Mutating a nanobody against a Bacteroidales acyltransferase

The nanobody covered a surface of loops, strands and helices on its target, an acyltransferase from Bacteroidales. This surface mixed charged side chains, many of them glutamates, with hydrophobic patches. All structures and binding effects described here were computed, not measured.

Target sequence: MKIVNRLKKNITIRGLYSLWREYFGLKRKQFGYVGERVVMIPPLNIDNPANVYLYGLNKIEHCTISASIAKFVMKYGAGSAEGLSVHTGNHMRVPGKYYRSIANDDKLNSGQNFDLDVIVEEDVWLGCNVTLLAGVTIGRSSTVAAGAVVTKSLPPYCICGGVPAKPIKFYWTIDQILEHEEKLYPLEERYTRQQLEEIFSRWEKK

Starting nanobody: QVQLVESGGGLVQPGRSLRLSCAASGYSLIANDVAWYRQAPGKQRELVASITSDGSTNYADSVKGRFTISRDNGKNTVYLQMNSLKPEDTAVYYCNVFFLPYWGQGTQVTVSS

Here is the predicted structure of the unmutated complex.
């Protein structure tokens, strides 16, 4: 017991274990769900794979996923280039305390949600070195440009980027989107023309 | 799978109040933009109220001053408080996470004598 605890405190031993875990130690059964045709390219720094859900036809590569309490979800066909960074939690601030002095139990008992799911919808393309923060949803078939920091949810069928990330341009017309939707999704999961018109009107030419 | 569940509808007399609730599994209603829509028989679904992730609200002209959209801190729930109800408010009410194509069954609101 005491010898094992001393070894866990050794920086070199912790470093070797961390390296081993990132390259070899993660197994598919440890994940919340891993669907078909999921590509995982080490190193993978995932603190709680039980909260990670990869629906299928996904790629993650050289990533850091911090999902200790809330979930990270990639829906079917979503993928990322190298360097994805996902953080589903926030730190509580209390006047008169350093943030590192606030325990996780205090955070859970505060009556506020500091841990919020991060969801990547179907067919999303995340460029290299994208950061996703707590609670964001990336809309179906959007592209997030390299280096973006996503602090708010992003619309579907849109090229987005920046720090903080914002919609830049819808890359298809509404008619093209509806044709795409008809070929890939059941009727009850398709966007309607009215929804797409509302989405476009809120973001276009702002 | 995403499920949106609307509740709180019913039959009420003109001038009375109702509070609608929207709950979702699989998505944060607190961190996303959420909207209430309504659909009367034979009409298109129309936007009633919306709330952004940072708490900004917007209302259709026909409901301004009578309806209030809000979030519950600590619950994954969005509300529509409907005061001074009128017969023209009769419709099925739906919540929707903005940017997503998913809809629930809705909740019926009927305002009549």
């Amino acid at each position: 017991m005491k010898i094992v605890n001393r070894l866990k405190k050794n920086i070199t031993i912790r470093g070797l274990y961390s390296l081993w875990r990132e390259y070899f130690g993660l197994k598919r059964k440890q994940f919340g769900y891993v669907g078909e045709r999921v590509v995982m390219i080490p190193p993978l720094n995932i603190d709680n794979p039980a909260n990670v859900y990869l629906y299928g036809l996904n790629k993650i590569e050289h990533c850091t996923i911090s999902a200790s309490i809330a979930k990270f979800v990639m829906k079917y066909g979503a993928g990322s280039a190298e360097g994805l960074s996902v953080h589903t939690g926030n730190h509580m601030r209390v006047p008169g305390k350093y943030y590192r002095s606030i325990a996780n139990d205090d955070k859970l008992n505060s009556g506020q949600n500091f841990d919020l799911d991060v969801i990547v919808e179907e067919d999303v393309w995340l460029g290299c070195n994208v950061t996703l923060l707590a609670g964001v949803t990336i809309g179906r078939s959007s592209t997030v440009a390299a280096g973006a920091v996503v602090t708010k949810s992003l619309p579907p069928y849109c090229i987005c980027g920046g720090v903080p990330a914002k919609p830049i341009k819808f890359y298809w017309t509404i008619d093209q989107i509806l044709e795409h939707e008809e070929k890939l999704y059941p009727l009850e999961e398709r966007y309607t023309r009215q929804q797409l018109e509302e989405i476009f009107s809120r973001w276009e030419k702002k | 799978q995403v499920q949106l569940v609307e509740s709180g509808g019913g039959l009420v007399q003109p001038g009375r109040s109702l509070r609608l609730s929207c709950a979702a599994s699989g998505y944060s209603l607190i961190a996303n933009d959420v909207a209430w829509y309504r659909q009367a028989p034979g009409k298109q679904r129309e936007l009633v109220a919306s709330i952004t992730s940072d708490g900004s609200t917007n209302y259709a002209d026909s409901v301004k001053g009578r309806f209030t959209i809000s979030r519950d801190n600590g619950k994954n729930t969005v509300y529509l408080q409907m005061n001074s109800l009128k017969p023209e408010d009769t419709a099925v009410y739906y919540c929707n996470v903005f940017f997503l194509p998913y809809w629930g069954q809705g909740t019926q609101v009927t305002v009549s004598s």

Residues are numbered sequentially along each chain, not by an antibody scheme, and every mutation was in the binder. At the start, its CDR1 loop lay against target I119, E121 and T137, while CDR3 reached target P156, Y191 and R202. Each mutant was made from, and compared with, the working design, meaning the best one so far.

Mutant 1. With S53N, N96L and P101S, the binder was predicted to bind the target far less avidly. Binder positions 53 and 96 only grazed the target before and after. P101 had rested against target E189, R190 and Y191, whereas serine kept the latter two and hydrogen-bonded to the E189 backbone. Losing proline's rigidity may have hurt, but the mutations were not separated.

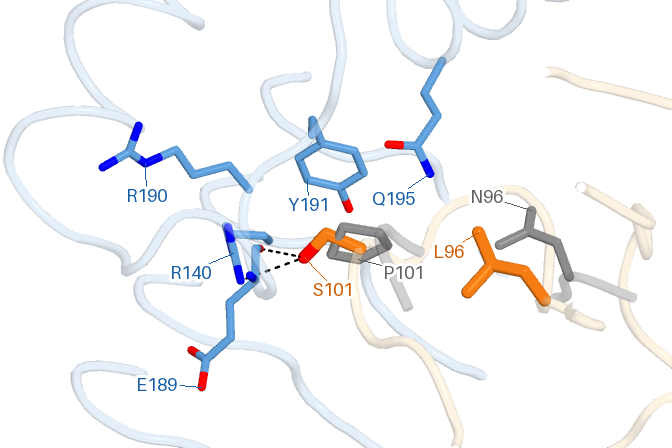
P101S and N96L near target E189, Y191 and Q195, with old side chains gray, new ones orange and target residues blue. The close-ups each come from a single predicted structure, whose polar contacts are dashed; the discussion ignores those that don't recur across predictions.

Mutant 2. Under Y27L, F99M and Y102Q, predicted affinity went down. Leucine could not make Y27's hydrogen bonds to target K75 and E121, and glutamine lost Y102's to target E121 and E122. Methionine kept much of F99's packing, against target L154, P155 and P156. The lost polar contacts were a plausible cause, though no single mutation could be blamed.

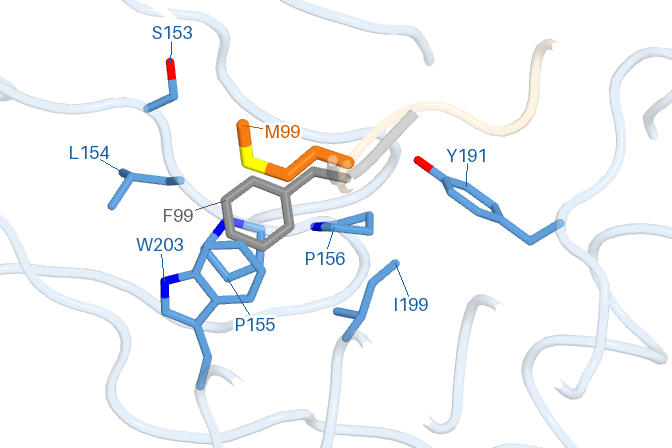
F99M beside target L154, P155, P156 and W203.

Mutant 3. The complex bearing F99L was modelled as about as tight as with the working design. Leucine gave up target P156 but reached S153 and W203, and the backbone hydrogen bond to target Y191 remained. Binder Y27 lost its packing against target T137. An aromatic ring seemed unnecessary at position 99, but the mutation was not kept.

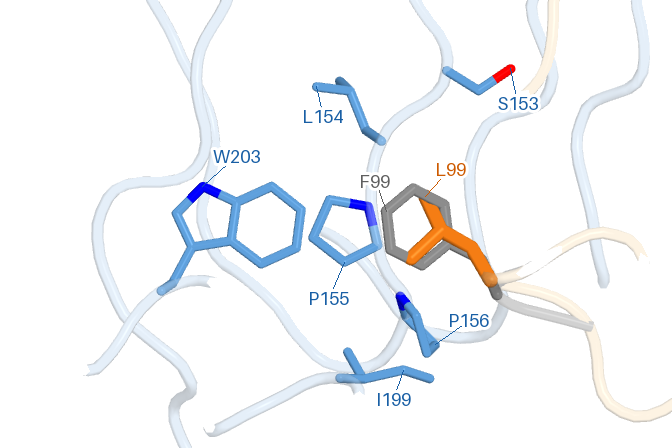
F99L among target S153, L154, I199 and W203.

Mutant 4. With G26L, the binder was expected to bind more avidly. Glycine, lacking a side chain, had only brushed target D117 and I119. Leucine settled against that isoleucine, probably shielding hydrophobic surface from water. G26L entered the working design.

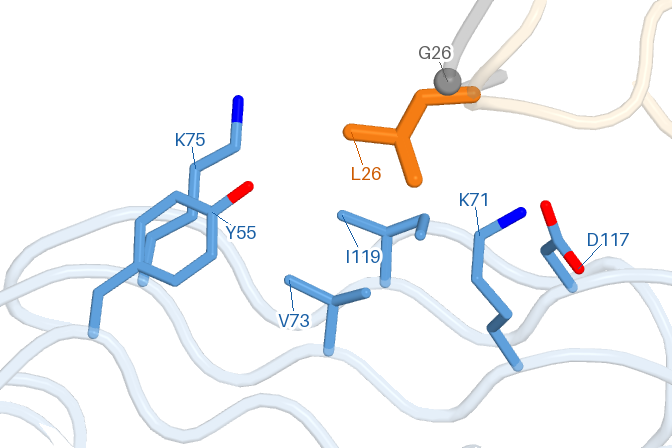
G26L near target V73, D117 and I119.

Mutant 5. Under L26G, S56K and P101L, computed affinity fell sharply. The mutations removed the leucine lying on target I119 and the proline lying on target E189 and Y191, while binder S56 had made no lasting contact. The mutant could not be placed reliably on the target, so there were no new contacts to interpret.

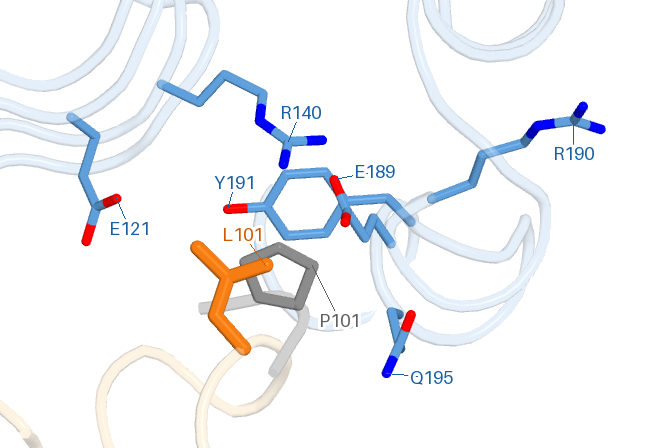
P101L with target E189, R190 and Y191.

Mutant 6. The complex bearing S28K was predicted to be much looser. Serine had sat against target G135, whereas lysine lay along target L116 and D117 without forming a salt bridge. A long, charged side chain may have fitted this loop poorly, although the contacts did not explain so large a loss.

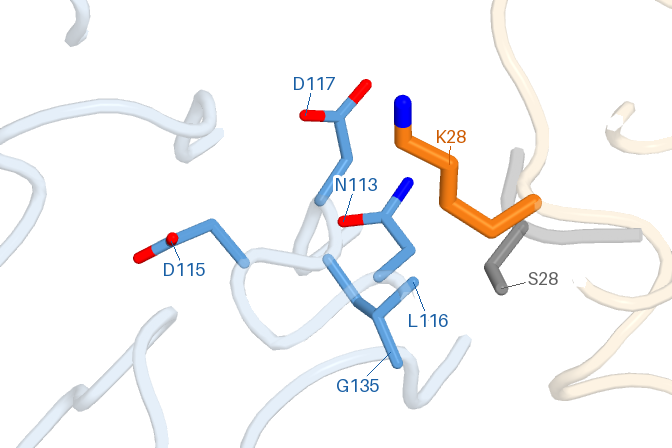
S28K near target L116, D117 and G135.

Mutant 7. With L100W, the binder was expected to bind far less avidly. Leucine had leaned on target E121 while its backbone hydrogen-bonded to target Q195. Tryptophan only skimmed both, and binder Y102 lost hydrogen bonds to target K75 and E122. The bulky indole probably pushed this stretch of CDR3 out of position.

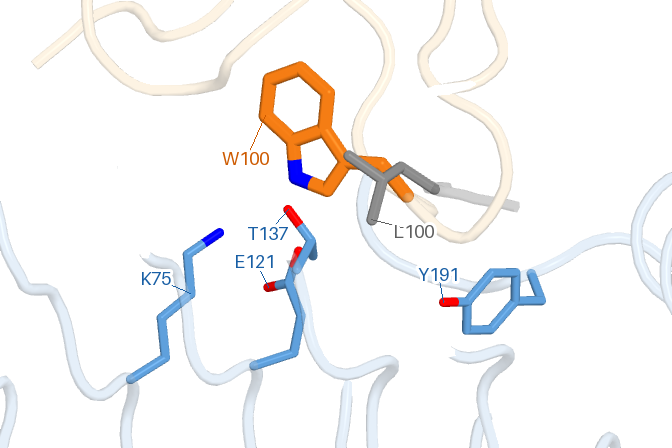
L100W beside target K75, E121 and Y191.

Mutant 8. Under L26M, F98L and P101R, predicted affinity dropped. Binder positions 26 and 98 kept their packing against target I119 and R202, respectively. Arginine formed salt bridges with target E121 and E122, but also approached the positive charges of target K75 and R140, and binder L100 and Y102 lost hydrogen bonds. Repulsion and a disturbed loop may have outweighed the new bridges.

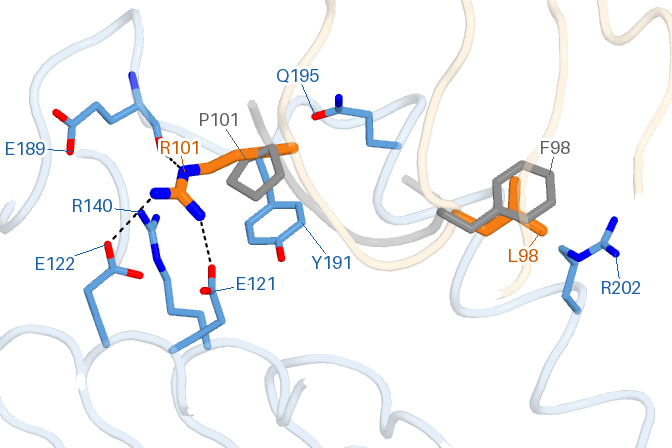
P101R and F98L with target E121, E122, R140 and R202.

Mutant 9. The complex bearing A31S, F98I and F99L was modelled as tighter. Binder position 31 stayed against target G135, and position 98 against target R202. L99 packed less widely than phenylalanine but kept the backbone bond to target Y191. Binder N32 gained a hydrogen bond to target T137, while Y102 lost one to target K75. F99L alone had been neutral, hinting that the other mutations or their combination mattered. All three were carried forward.

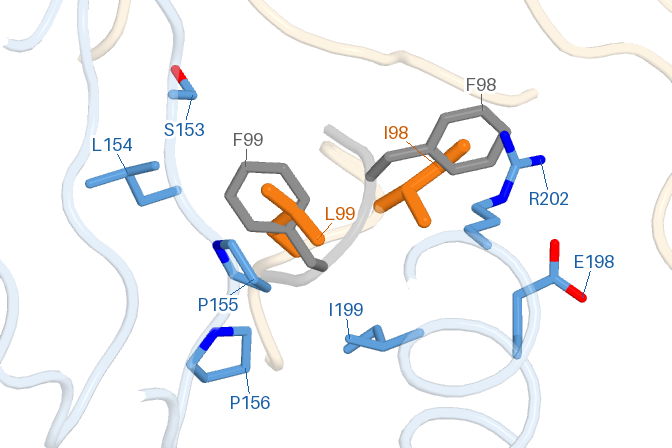
F99L and F98I near target S153, P156, E198 and R202.

Mutant 10. With I30Y, the binder was predicted to bind much as before. Isoleucine had rested on target L116, which tyrosine hardly reached, so that contact seemed to contribute little. The working design kept I30.

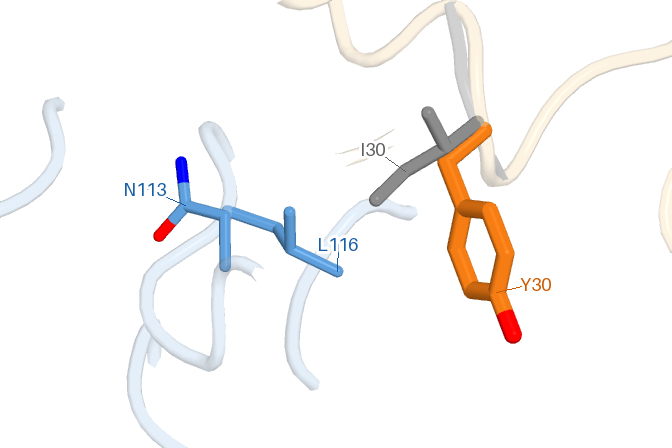
I30Y beside target N113 and L116.

Mutant 11. Under P101M, computed affinity went down steeply. Methionine retained proline's contacts with target E189, R190 and Y191 and added a backbone hydrogen bond to target Q195. However, binder L100 lost its own bond to that glutamine and its packing against target E121, and binder N32 let go of target T137. Proline restricts the backbone, so this isolated mutation suggested that it held its neighbours in place.

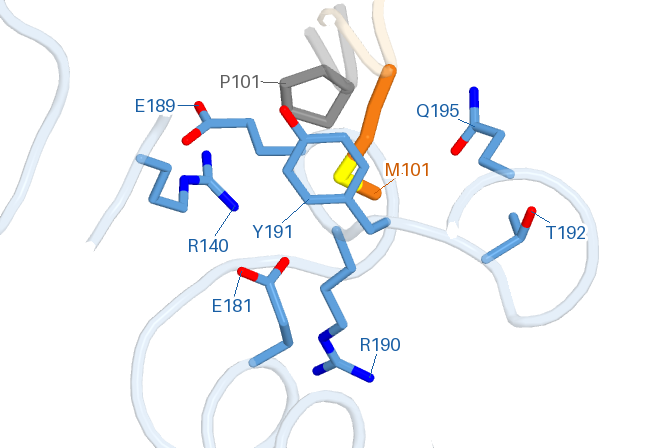
P101M among target E189, R190, Y191 and Q195.

Mutant 12. The complex bearing N32T was expected to be looser. The asparagine had hydrogen-bonded to target T137 and S153, and threonine, presumably too short, made neither bond. A new bond from binder S31 to the backbone of target G135 apparently did not compensate.

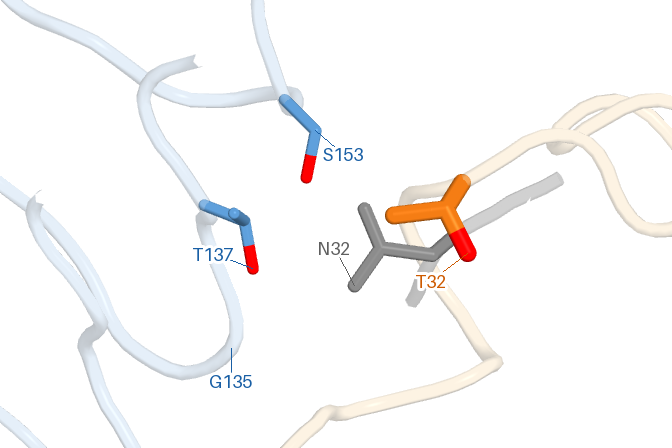
N32T near target G135, T137 and S153.

Mutant 13. With S28N, the binder was predicted to bind about as avidly as before. Where serine had simply touched target G135, asparagine hydrogen-bonded to the backbone of target D117 and G135 and lay against L116. Gains elsewhere included salt bridges to target K152 and K206, but binder N32 lost its bond to target T137. Added contacts brought no clear benefit, and S28 stayed.

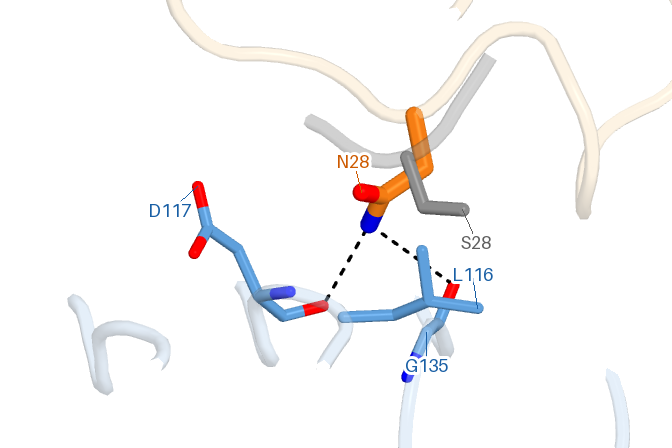
S28N beside target L116, D117 and G135.

Mutant 14. Under S28P, I98Y and P101L, predicted affinity fell a long way. The old residues had met target G135, R202 and the E189 to Y191 stretch, respectively, but no trustworthy arrangement of the new complex emerged. The result was consistent with a need for P101, though either accompanying mutation could have contributed.

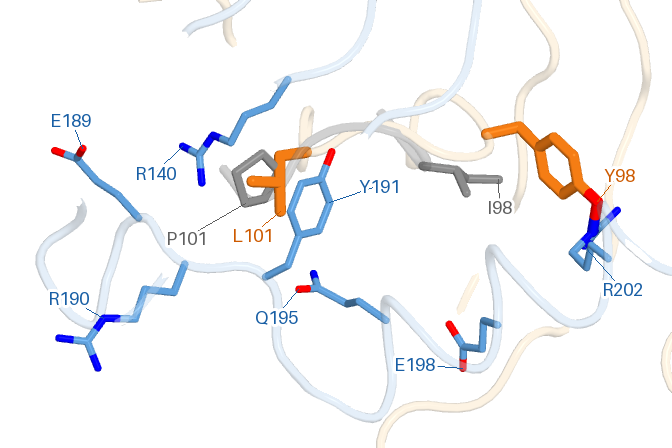
P101L and I98Y with target E189, Y191, E198 and R202.

Mutant 15. The complex bearing L99R was modelled as far looser. Arginine traded leucine's contact with target S153 for P155 and P156 and kept the backbone bond to target Y191, while binder N32 lost its bond to target T137. This largely nonpolar patch had accepted phenylalanine and leucine alike, so placing a charge there was probably costly.

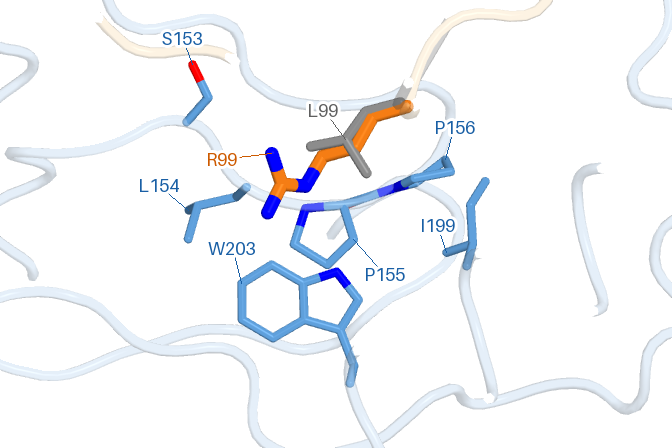
L99R among target S153, P155, P156 and W203.

Mutant 16. With Y102G, the binder was predicted to bind more avidly. Tyrosine's hydrogen bonds to target E122 and R140 and its packing against target E189 gave way to a backbone bond to target Q195. Binder Y37 gained packing and a hydrogen bond with target E198, and binder S28 reached target L116. Removing the ring, or freeing the backbone, may have let the nanobody seat better. Y102G joined the working design.

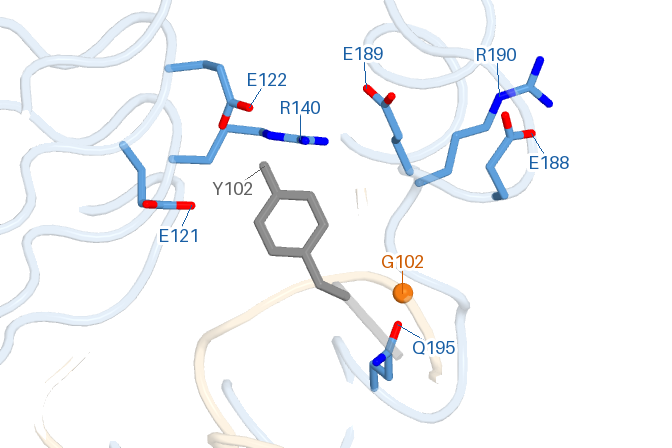
Y102G near target E122, R140, E189 and Q195.

Mutant 17. Under Y27L, computed affinity dropped sharply. Tyrosine had hydrogen-bonded to target K75 and E121 and lain against target I119, E121 and T137. Leucine made only glancing contacts, and binder L26 and S28 lost their packing against target I119 and L116, respectively. The ring and its hydroxyl appeared to anchor this part of CDR1.

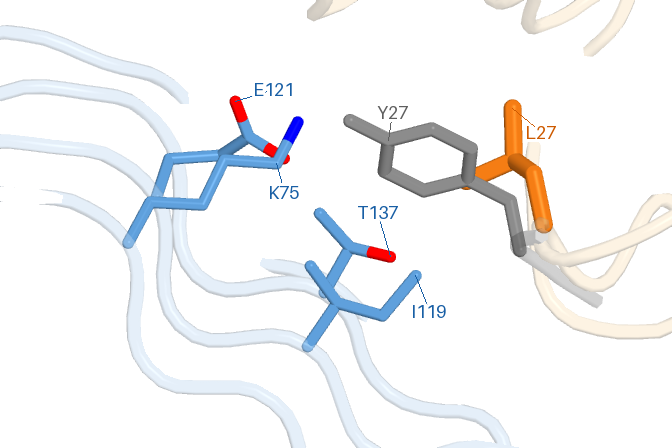
Y27L beside target K75, I119, E121 and T137.

The best design overall was mutant 16, which carried G26L, A31S, F98I, F99L and Y102G. It was predicted to bind far more tightly than the starting nanobody, and its interface was modelled with confidence.

Final nanobody: QVQLVESGGGLVQPGRSLRLSCAASLYSLISNDVAWYRQAPGKQRELVASITSDGSTNYADSVKGRFTISRDNGKNTVYLQMNSLKPEDTAVYYCNVILLPGWGQGTQVTVSS

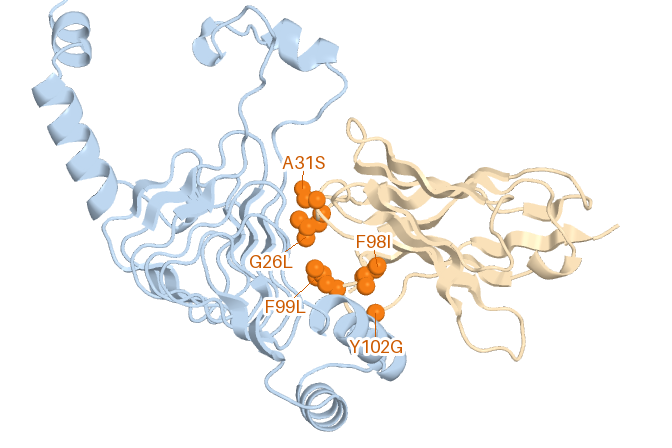
The whole final complex, with the target pale blue, the binder pale orange and side chains that differ from the start as orange spheres.

In the binder's CDR1, the predictions favored a hydrophobic leucine at 26 against target I119, tyrosine at 27 bonded to target K75 and E121, and asparagine at 32 reaching target T137 and S153. Position 28 suited a compact, neutral polar side chain, while position 30 tolerated either isoleucine or tyrosine.

In CDR3, they favored a hydrophobic residue at 99, leucine at 100, proline at 101 and glycine at 102. Together these allowed backbone hydrogen bonds to target Y191 and Q195, with the proline lying along target E189 to Y191. Binder I98 and framework Y37, R45 and W103 met the target's helix from Q194 to R202, although neither F98I nor A31S was tried alone.

The predictions argued against lysine at binder position 28, arginine at 99, tryptophan at 100, and replacing Y27, N32 or P101. Overall, they seemed to favor side chains that left both loops well seated over those that added a contact at a neighbour's expense.